Scientist: The target is a DUF4411 family protein from bacteria. The binder is an antibody Fv, with residues numbered sequentially along each chain.
Target sequence: MDLREGPSTRIDLEEDVDVDLLRRVIEEGYARDLTDQEIEIIGRDPFLISHALKSPDQRCVVTAEISKPSKQRANRKVPDVCNDFGIRPMDSF
Starting design, heavy then light: VH: EVQLVQSGPELKKPGASVKVSCKASGYTPSYSFMNWVRQAPGQGLEWMGWILYGNGKTTYADDFKGRFVFSLDTSVSTAYLQISSLKAEDTAVYYCERFITSVNWGQGTLVTVSS VL: DIQVTQSPSSLSASVGDRVTITCITSTDIKYYNNWYQQKPGKVPKLLISGKGYLRPGVPSRFSGSGSGTDFTLTISSLQPEDVATYYCLQLDGSLFTFGQGTKVEIK

A model of the two together, with the target as the first chain:
Amino acid sequence: MDLREGPSTRIDLEEDVDVDLLRRVIEEGYARDLTDQEIEIIGRDPFLISHALKSPDQRCVVTAEISKPSKQRANRKVPDVCNDFGIRPMDSF
Amino acid sequence: EVQLVQSGPELKKPGASVKVSCKASGYTPSYSFMNWVRQAPGQGLEWMGWILYGNGKTTYADDFKGRFVFSLDTSVSTAYLQISSLKAEDTAVYYCERFITSVNWGQGTLVTVSS
Amino acid sequence: DIQVTQSPSSLSASVGDRVTITCITSTDIKYYNNWYQQKPGKVPKLLISGKGYLRPGVPSRFSGSGSGTDFTLTISSLQPEDVATYYCLQLDGSLFTFGQGTKVEIK
């Protein structure tokens, strides 16, 4: 999973984290009461999505995940979470 | 379900150093944050800063830039707070707090700095 | 760093009273203002997070409201177990700031 600015510019994941945006992605995109196991399942996904949320018109998330709208909580797929925030998901090809 | 267990109380003299540990008893995600919070006797809570587990990046509140250093040993799931050149006003309970989703507090570590 | 001013610093009220604690920030906060309860001798506990989200297991007599620079914790009917010090916490980007606390006692 990858973060891009514009169609071709890869963004370094070493940007400073915006803790407000990270909380928003986790709580509103996944769940407000995730278990430690669920947090492990979602891995770095909320971290990357929160960086895209800093500039949603200029940034997108590149993912190989396939949309599955019926999945809930930690099982939600990146494209579906991105759509909740108006972030464009792109496939890795 | 994750418990944060902190090291025991410390009695130190001015000018010494102290290292407080905070061990997680369960899983800690790579992007989990560990806050450090100070509470002097009879006083309120002060946010000191955080450390990010996944890459060890730190952020310090302005009043805690300098003598206060956060670190990690991920091999034993332990975060550390080191305070150098201890002063009497450093006497306080120091808490670790895991935040983002599962908000857990350590039990606190009393550091007493006294001549 | 952001300045956060909490008022009053202490109050004494009767069981059943409505209690209001305010938290004023030096900068405009969109919606992330947390409230913590610390009972004597205990570690702090998160009561309300974000946009007034009442954490699971917290009694419904607690509520949070506000926006911009003014935020309020309300206890609609004070109970004996609510004797504690209450702290607001403001989050802005990557920085947190606690209010100085409000000690709540029963008359």
How does this starting design sit on the target?

Colleague: In the model, both chains cover a largely helical face of the target, and the heavy chain also reaches an acidic loop at its edge. Heavy Phe33, Trp50 and Phe99 lie against the target's Val19, as do light Leu91 and Phe96. Heavy Ile100 reaches Leu22, Arg23 and Ile26. Heavy Arg98 forms a salt bridge with Asp36, and heavy Lys57 forms one with Asp16 in the loop. On the light side, Tyr31 and Tyr32 rest on Arg24, Tyr53 rests on Arg32, and the backbone of Gly93 hydrogen-bonds with the backbones of Val19 and Asp20. Every effect on binding I quote comes from a computed interface score, not an experiment, and the structures are computed too.

Scientist: The first step is heavy R98E, in CDR-H3. What happens?

Colleague: Predicted binding is unchanged, so the starting design stays the reference. Arg98 has its salt bridge with the target's Asp36, while Glu98 has no steady contact, as expected when both residues are negative. Heavy Lys57 now also rests on Asp16. The salt bridge probably contributes little by itself.

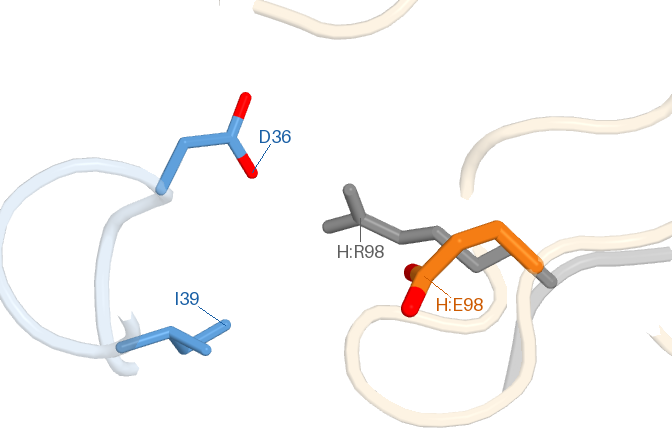
Close-up of heavy R98E with the target's Asp36 and Ile39; the old side chain is gray, the new one orange and the target's residues blue. Each close-up shows one of several predicted models, with close polar atoms joined by dashes; some don't hold up in repeat predictions, and the text doesn't count them.

Scientist: Next is a joint step: heavy F99Y in CDR-H3 with light R55F/L91F/D92P, spread over CDR-L2 and CDR-L3.

Colleague: The model sees no real difference, and the reference stays. Heavy Tyr99 leaves Val19 and only grazes Arg23. Light Phe91 moves from Val19 and Asp20 to Arg23. Light Phe55 touches Arg32 as weakly as Arg55 does. Light Pro92 removes a negative charge that sits close to Asp20, but the light Gly93 backbone bonds disappear as well. Gains and losses may cancel, and the step can't separate them.

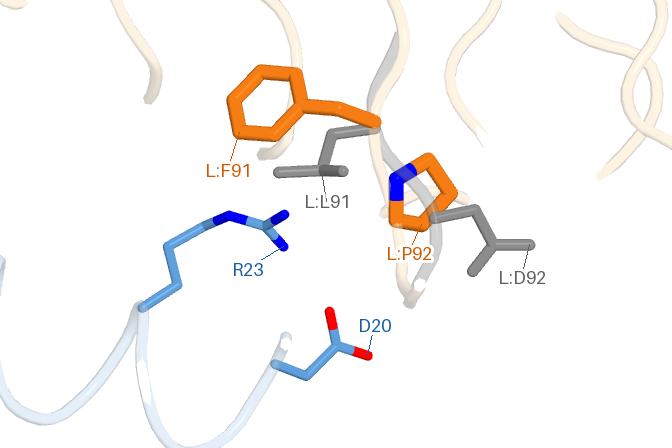
Close-up of light L91F/D92P with the target's Asp20 and Arg23, the old binder laid onto the new pose.

Scientist: And light G50Q, in CDR-L2?

Colleague: Computed binding neither rises nor falls, so this change isn't kept. Gly50 has only a marginal contact with the target's Arg23. Gln50 lies against Arg23 and hydrogen-bonds to Glu27, which suits a polar side chain. In the same model, light Gly93 loses its backbone bonds to Val19 and Asp20, which may offset the gain.

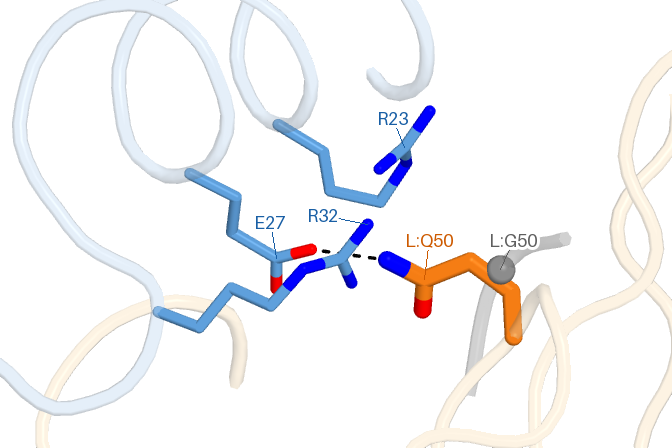
Close-up of light G50Q with the target's Arg23, Glu27 and Arg32.

Scientist: Now heavy S32Y, in CDR-H1.

Colleague: This change is predicted to boost binding, and it's carried forward into a new reference. Its own contacts don't explain why: neither Ser32 nor Tyr32 holds a steady contact with the target. Nearby, heavy Phe33 gains Phe47 and light Leu91 gains Arg23, while heavy Ile100 loses Leu22 and heavy Thr101 loses Ile39. Any benefit is probably indirect.

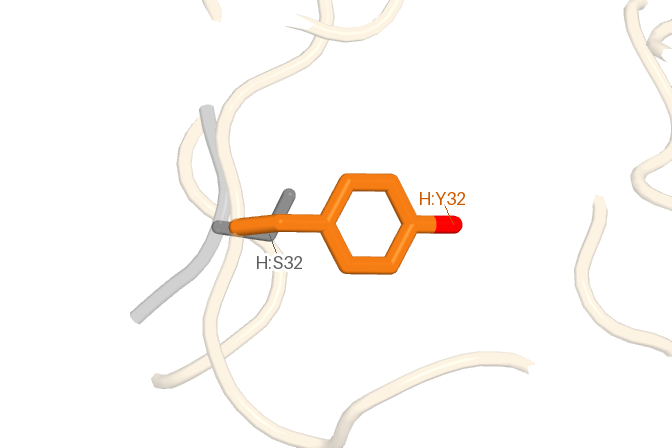
Close-up of heavy S32Y, with no target residue close enough to be drawn.

Scientist: Light Y53F, in CDR-L2, comes next.

Colleague: Predicted binding stays level, and so does the reference. Tyr53 and Phe53 both rest on the target's Arg32. The two differ only by a hydroxyl group, so the aromatic ring seems to supply what matters in this contact.

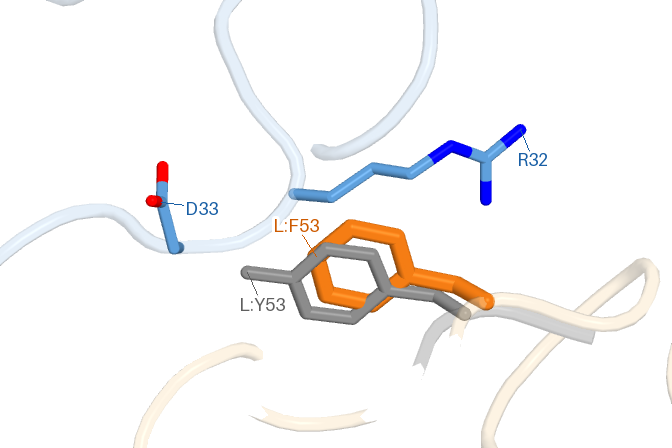
Close-up of light Y53F with the target's Arg32 and Asp33.

Scientist: What about light L91I, in CDR-L3?

Colleague: By the model, it's no more and no less likely to bind, so Leu91 remains in the reference. Ile91 keeps Val19 and Asp20 but gives up Arg23. Light Ser94 also loses its hydrogen bond to the backbone of Val17. Both side chains are greasy and similar in size, which fits the flat result.

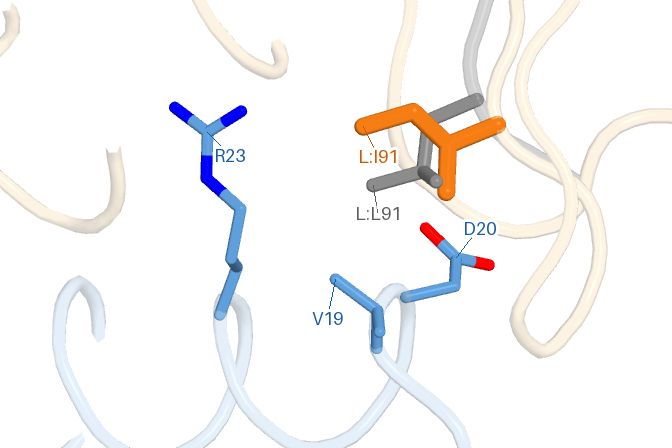
Close-up of light L91I with the target's Val19, Asp20 and Arg23.

Scientist: Heavy I100L, in CDR-H3?

Colleague: It leaves predicted binding where it is, and the reference keeps Ile100. The isoleucine packs against the target's Ile26, whereas Leu100 turns to Leu22 and Arg23. One hydrophobic contact seems to be traded for another.

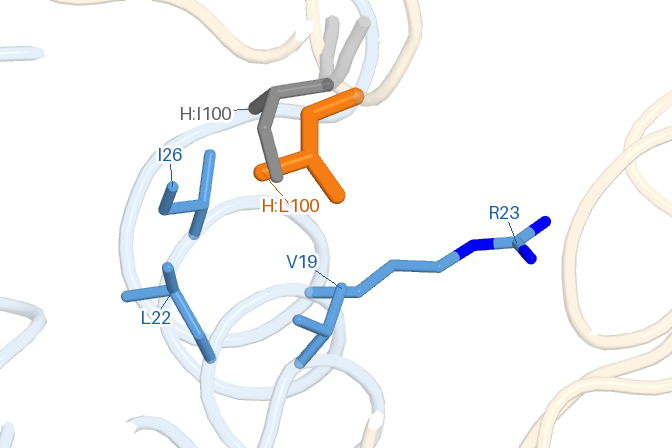
Close-up of heavy I100L with the target's Val19, Leu22, Arg23 and Ile26.

Scientist: Then heavy N55Y, in CDR-H2.

Colleague: Affinity is expected to stay about the same, and the change is dropped. Asn55 has no steady contact, while Tyr55 lies on the target's Arg44 and Phe47. Meanwhile heavy Tyr31 leaves Arg44, heavy Pro29 loses Ile39 and heavy Phe99 loses Arg23. The new ring may be partly replacing contacts that neighbors already make.

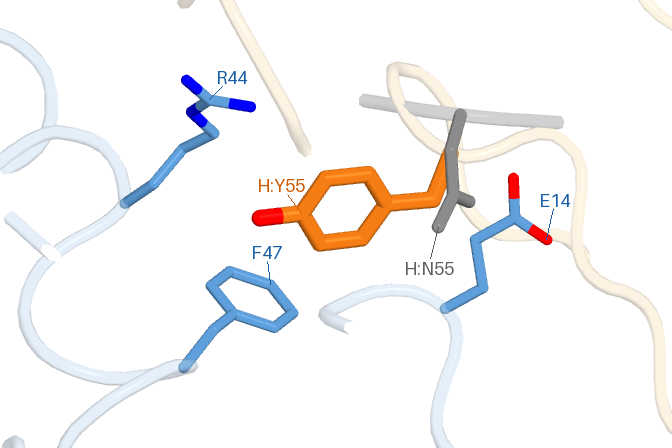
Close-up of heavy N55Y with the target's Glu14, Arg44 and Phe47.

Scientist: Back to CDR-L2, with light Y53W.

Colleague: No change in predicted binding, and Tyr53 stays in the reference. Trp53 still covers Arg32 and extends to Glu27 and Glu28. Yet light Leu91 loses Val19 and Asp20, and light Tyr31 loses Asp20. The larger ring's extra reach is probably offset by those losses.

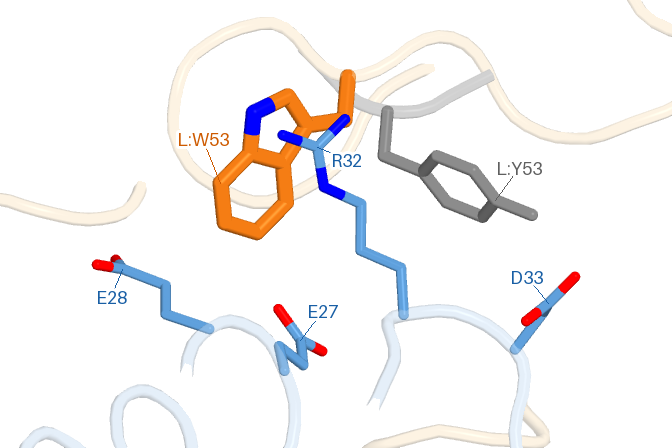
Close-up of light Y53W with the target's Glu27, Glu28, Arg32 and Asp33.

Scientist: Heavy F99L, in CDR-H3?

Colleague: Computed binding goes down sharply, and the reference stands. Phe99 packs against the target's Val19 and Arg23, but Leu99 holds no steady contact. Heavy Tyr27 and Pro29 also lose Asp36, although heavy Tyr31 gains Leu22, Ile26 and Pro46. The likely reason is the missing aromatic ring. Tyrosine, which keeps a ring here, is tolerated in the earlier joint step.

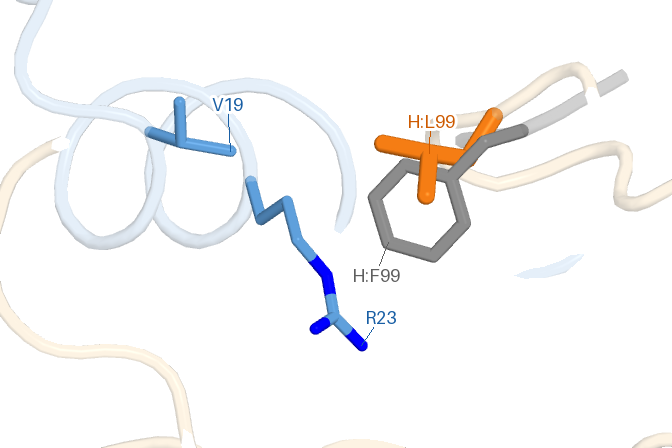
Close-up of heavy F99L with the target's Val19 and Arg23.

Scientist: Another joint step: heavy Y31W/F33W in CDR-H1 and R98Q in CDR-H3, with light G93D in CDR-L3.

Colleague: This combination is expected to reduce affinity severely, so none of it is kept. Heavy Trp31 spreads widely, from Leu22 and Ile26 to Arg44 and Phe47, and hydrogen-bonds to the backbone of Gly43. Heavy Trp33 keeps Val19 and Leu22 but loses Phe47. Gln98 drops the salt bridge with Asp36, and light Asp93 loses the backbone bonds to Val19 and Asp20. Placing a negative charge beside Asp20 may hurt, but no single change can be blamed. More contact for one residue clearly doesn't guarantee a better prediction.

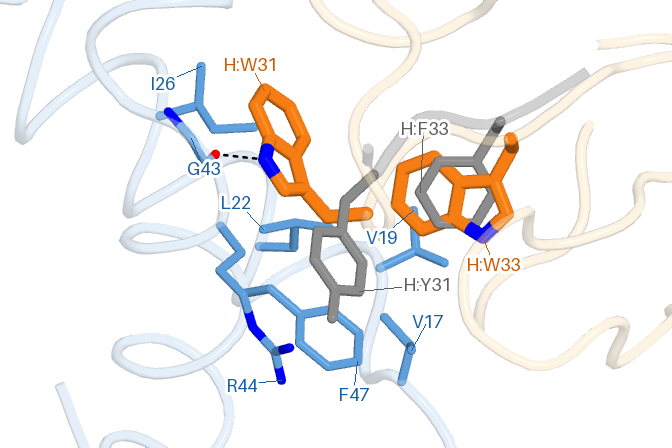
Close-up of heavy Y31W/F33W with the target's Val17, Val19, Leu22, Ile26, Gly43, Arg44 and Phe47, the old binder laid onto the new pose.

Scientist: Next, heavy Y53P/G54I in CDR-H2 together with light G52D in CDR-L2 and L91I in CDR-L3.

Colleague: Predicted binding is improved, and all four changes enter the new reference. Light Asp52 forms a salt bridge with the target's Arg32, a natural pairing of opposite charges where Gly52 has no steady contact. Heavy Ile54 now lies on Arg44, while Pro53, like Tyr53, touches nothing steadily. Light Ile91 keeps the same contacts as Leu91. Elsewhere, heavy Thr28 hydrogen-bonds to Glu40 and heavy Tyr32 to Asp36, though heavy Tyr27 loses its contacts. L91I alone is neutral in the earlier step; the other three are never tested singly, so the credit stays shared.

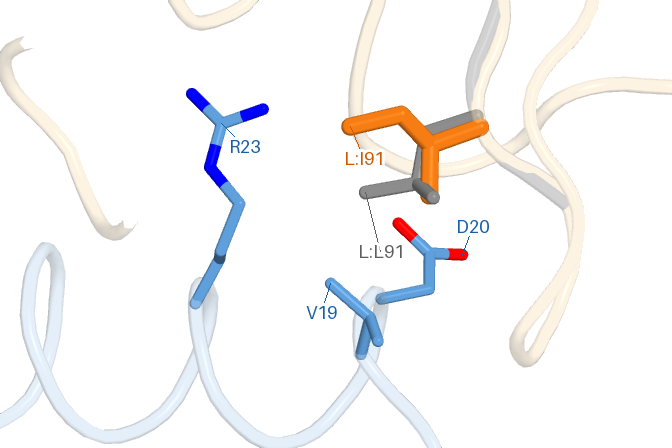
Close-up of light L91I with the target's Val19, Asp20 and Arg23.

Scientist: Light Y53H, in CDR-L2 again?

Colleague: The prediction barely moves, and the reference keeps Tyr53. His53 still rests on Arg32, though light Tyr31 loses Asp20 and light Tyr32 loses Glu27. Histidine is also aromatic, in line with the phenylalanine and tryptophan results at this position.

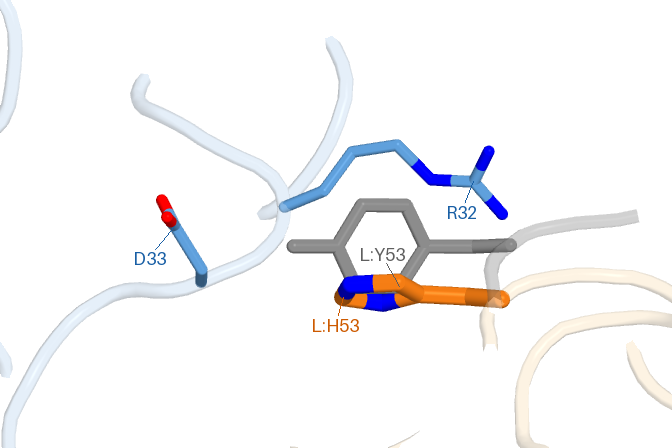
Close-up of light Y53H with the target's Arg32 and Asp33.

Scientist: Heavy I100L returns, now on the updated reference.

Colleague: This time the design is more likely to bind, by the model, and Leu100 is carried forward. Ile100 packs against Ile26 and makes a backbone hydrogen bond to Arg23. Leu100 gives up that bond, keeps Ile26 and adds Ile39, so greasy contact may matter more here. The same change is neutral on the earlier reference, so its value depends on the surroundings.

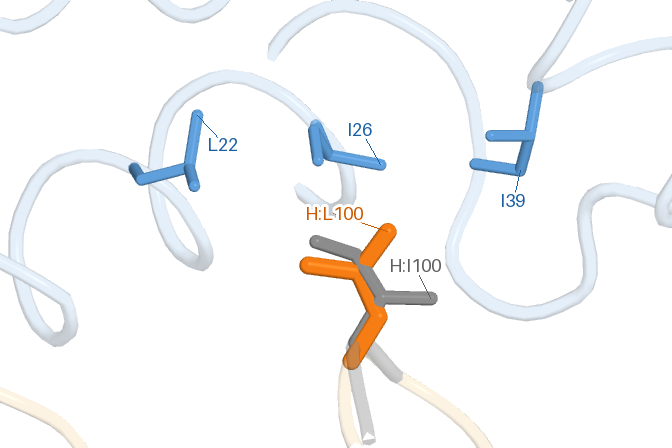
Close-up of heavy I100L with the target's Leu22, Ile26 and Ile39.

Scientist: Heavy K57R, in CDR-H2?

Colleague: Predicted binding is unchanged, and Lys57 stays. The lysine side chain hydrogen-bonds to the backbone of Glu14, whereas Arg57 forms a salt bridge with Asp16. Either positive charge suits this acidic loop. Light Asn34 loses its bond to Arg23, but light Tyr32 gains one to the backbone of Arg24.

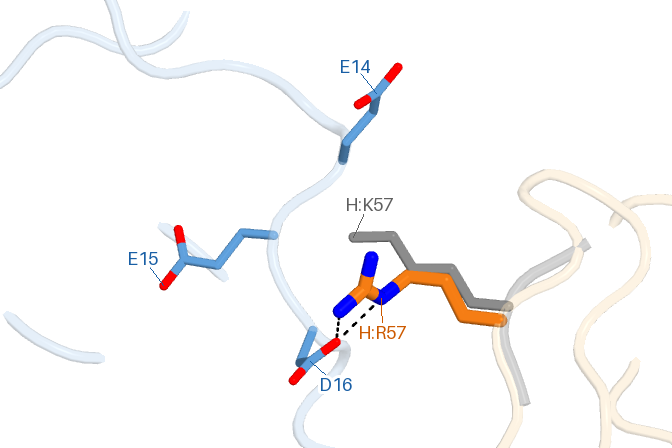
Close-up of heavy K57R with the target's Glu14, Glu15 and Asp16.

Scientist: Heavy I54V, also in CDR-H2?

Colleague: It makes no meaningful difference to the prediction, so Ile54 remains. Val54, which is shorter, loses the contact with the target's Arg44. Since nothing is lost overall, that contact probably adds little.

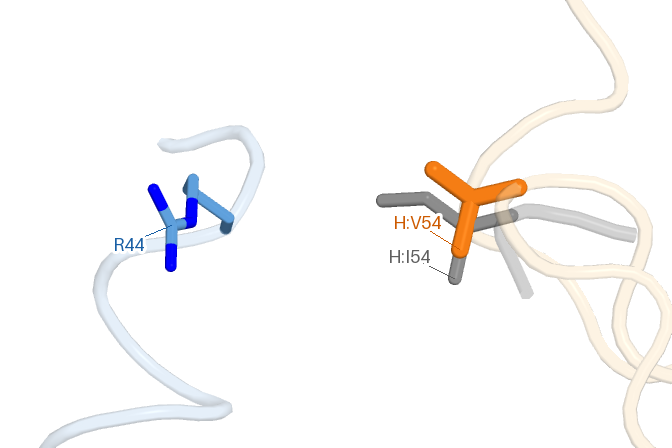
Close-up of heavy I54V with the target's Arg44.

Scientist: Now heavy Y27M in CDR-H1, joined with light Y53V/R55G in CDR-L2 and G93F in CDR-L3.

Colleague: The combination is predicted to diminish binding, and the reference is kept. Heavy Met27 settles on Glu40, but neighboring Thr28 loses its contacts there. Light Val53 still touches Arg32, and Gly55 touches nothing steadily. Light Phe93 packs against Asp16, Val17 and Asp18, keeping the backbone bond to Val19 but losing the one to Asp20. A greasy ring among acidic residues is a plausible weakness, but the step doesn't isolate it.

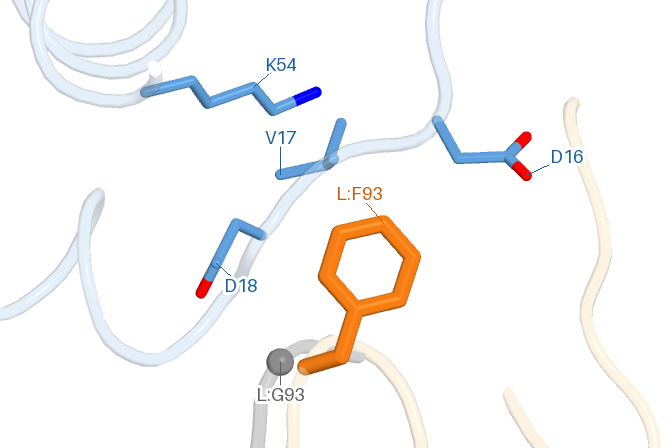
Close-up of light G93F with the target's Asp16, Val17, Asp18 and Lys54.

Scientist: And heavy T28N, in CDR-H1?

Colleague: Computed binding holds steady, so Thr28 stays in the reference. Asn28 keeps the side-chain hydrogen bond to Glu40 and the packing there, losing only the backbone bond. Both side chains are small and polar, which fits the similar result.

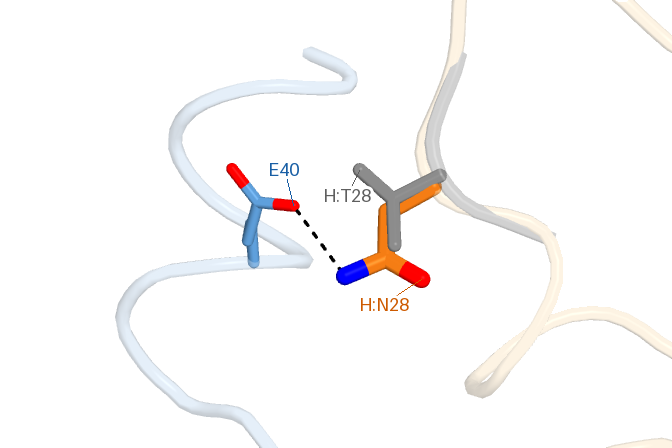
Close-up of heavy T28N with the target's Glu40.

Scientist: Which design comes out on top, then?

Colleague: The reference set by the second I100L step is the overall best, with predicted binding far better than the start's. It carries heavy S32Y/Y53P/G54I/I100L and light G52D/L91I.
Final design, heavy then light: VH: EVQLVQSGPELKKPGASVKVSCKASGYTPSYYFMNWVRQAPGQGLEWMGWILPINGKTTYADDFKGRFVFSLDTSVSTAYLQISSLKAEDTAVYYCERFLTSVNWGQGTLVTVSS VL: DIQVTQSPSSLSASVGDRVTITCITSTDIKYYNNWYQQKPGKVPKLLISGKDYLRPGVPSRFSGSGSGTDFTLTISSLQPEDVATYYCLQIDGSLFTFGQGTKVEIK

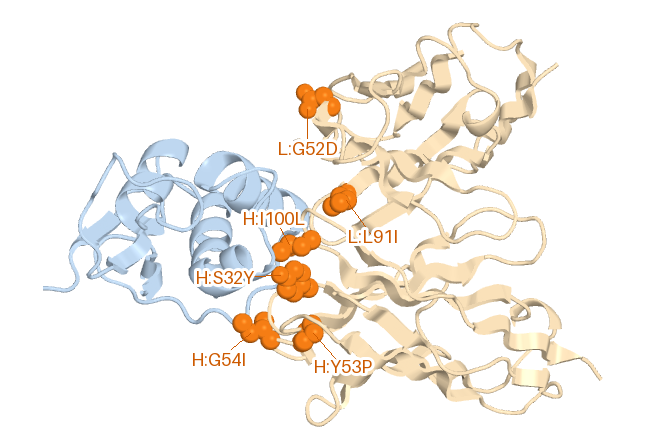
The whole final complex, with the target pale blue, the binder pale orange and the side chains that differ from the start shown as orange spheres.

Scientist: So what does this target want from a binder?

Colleague: The predictions favor a greasy, aromatic center with polar and charged contacts around it. Heavy 99 is the clearest position: it wants an aromatic ring against Val19 and Arg23, and leucine there is costly. Heavy 100 wants a hydrophobic side chain near Ile26, with leucine better in the final setting. Light 91 accepts leucine or isoleucine beside Val19.

At the edges, light 53 takes any of the aromatic rings tried over Arg32. Heavy 57 wants a positive charge by the acidic loop, and heavy 28 a small polar residue near Glu40. A negative residue at light 52 pairs sensibly with Arg32, though its benefit is seen only in company. Tyrosine at heavy 32 helps, for reasons the contacts leave open.

As for what to avoid, the clear case is losing the ring at heavy 99. More tentatively, leave light Gly93 alone, since aspartate and phenylalanine there appear only in combinations that do worse. Be wary, too, of tryptophan at heavy 31 and 33, with the same doubt. And don't judge a change by its new contacts alone: several add them here without improving the prediction.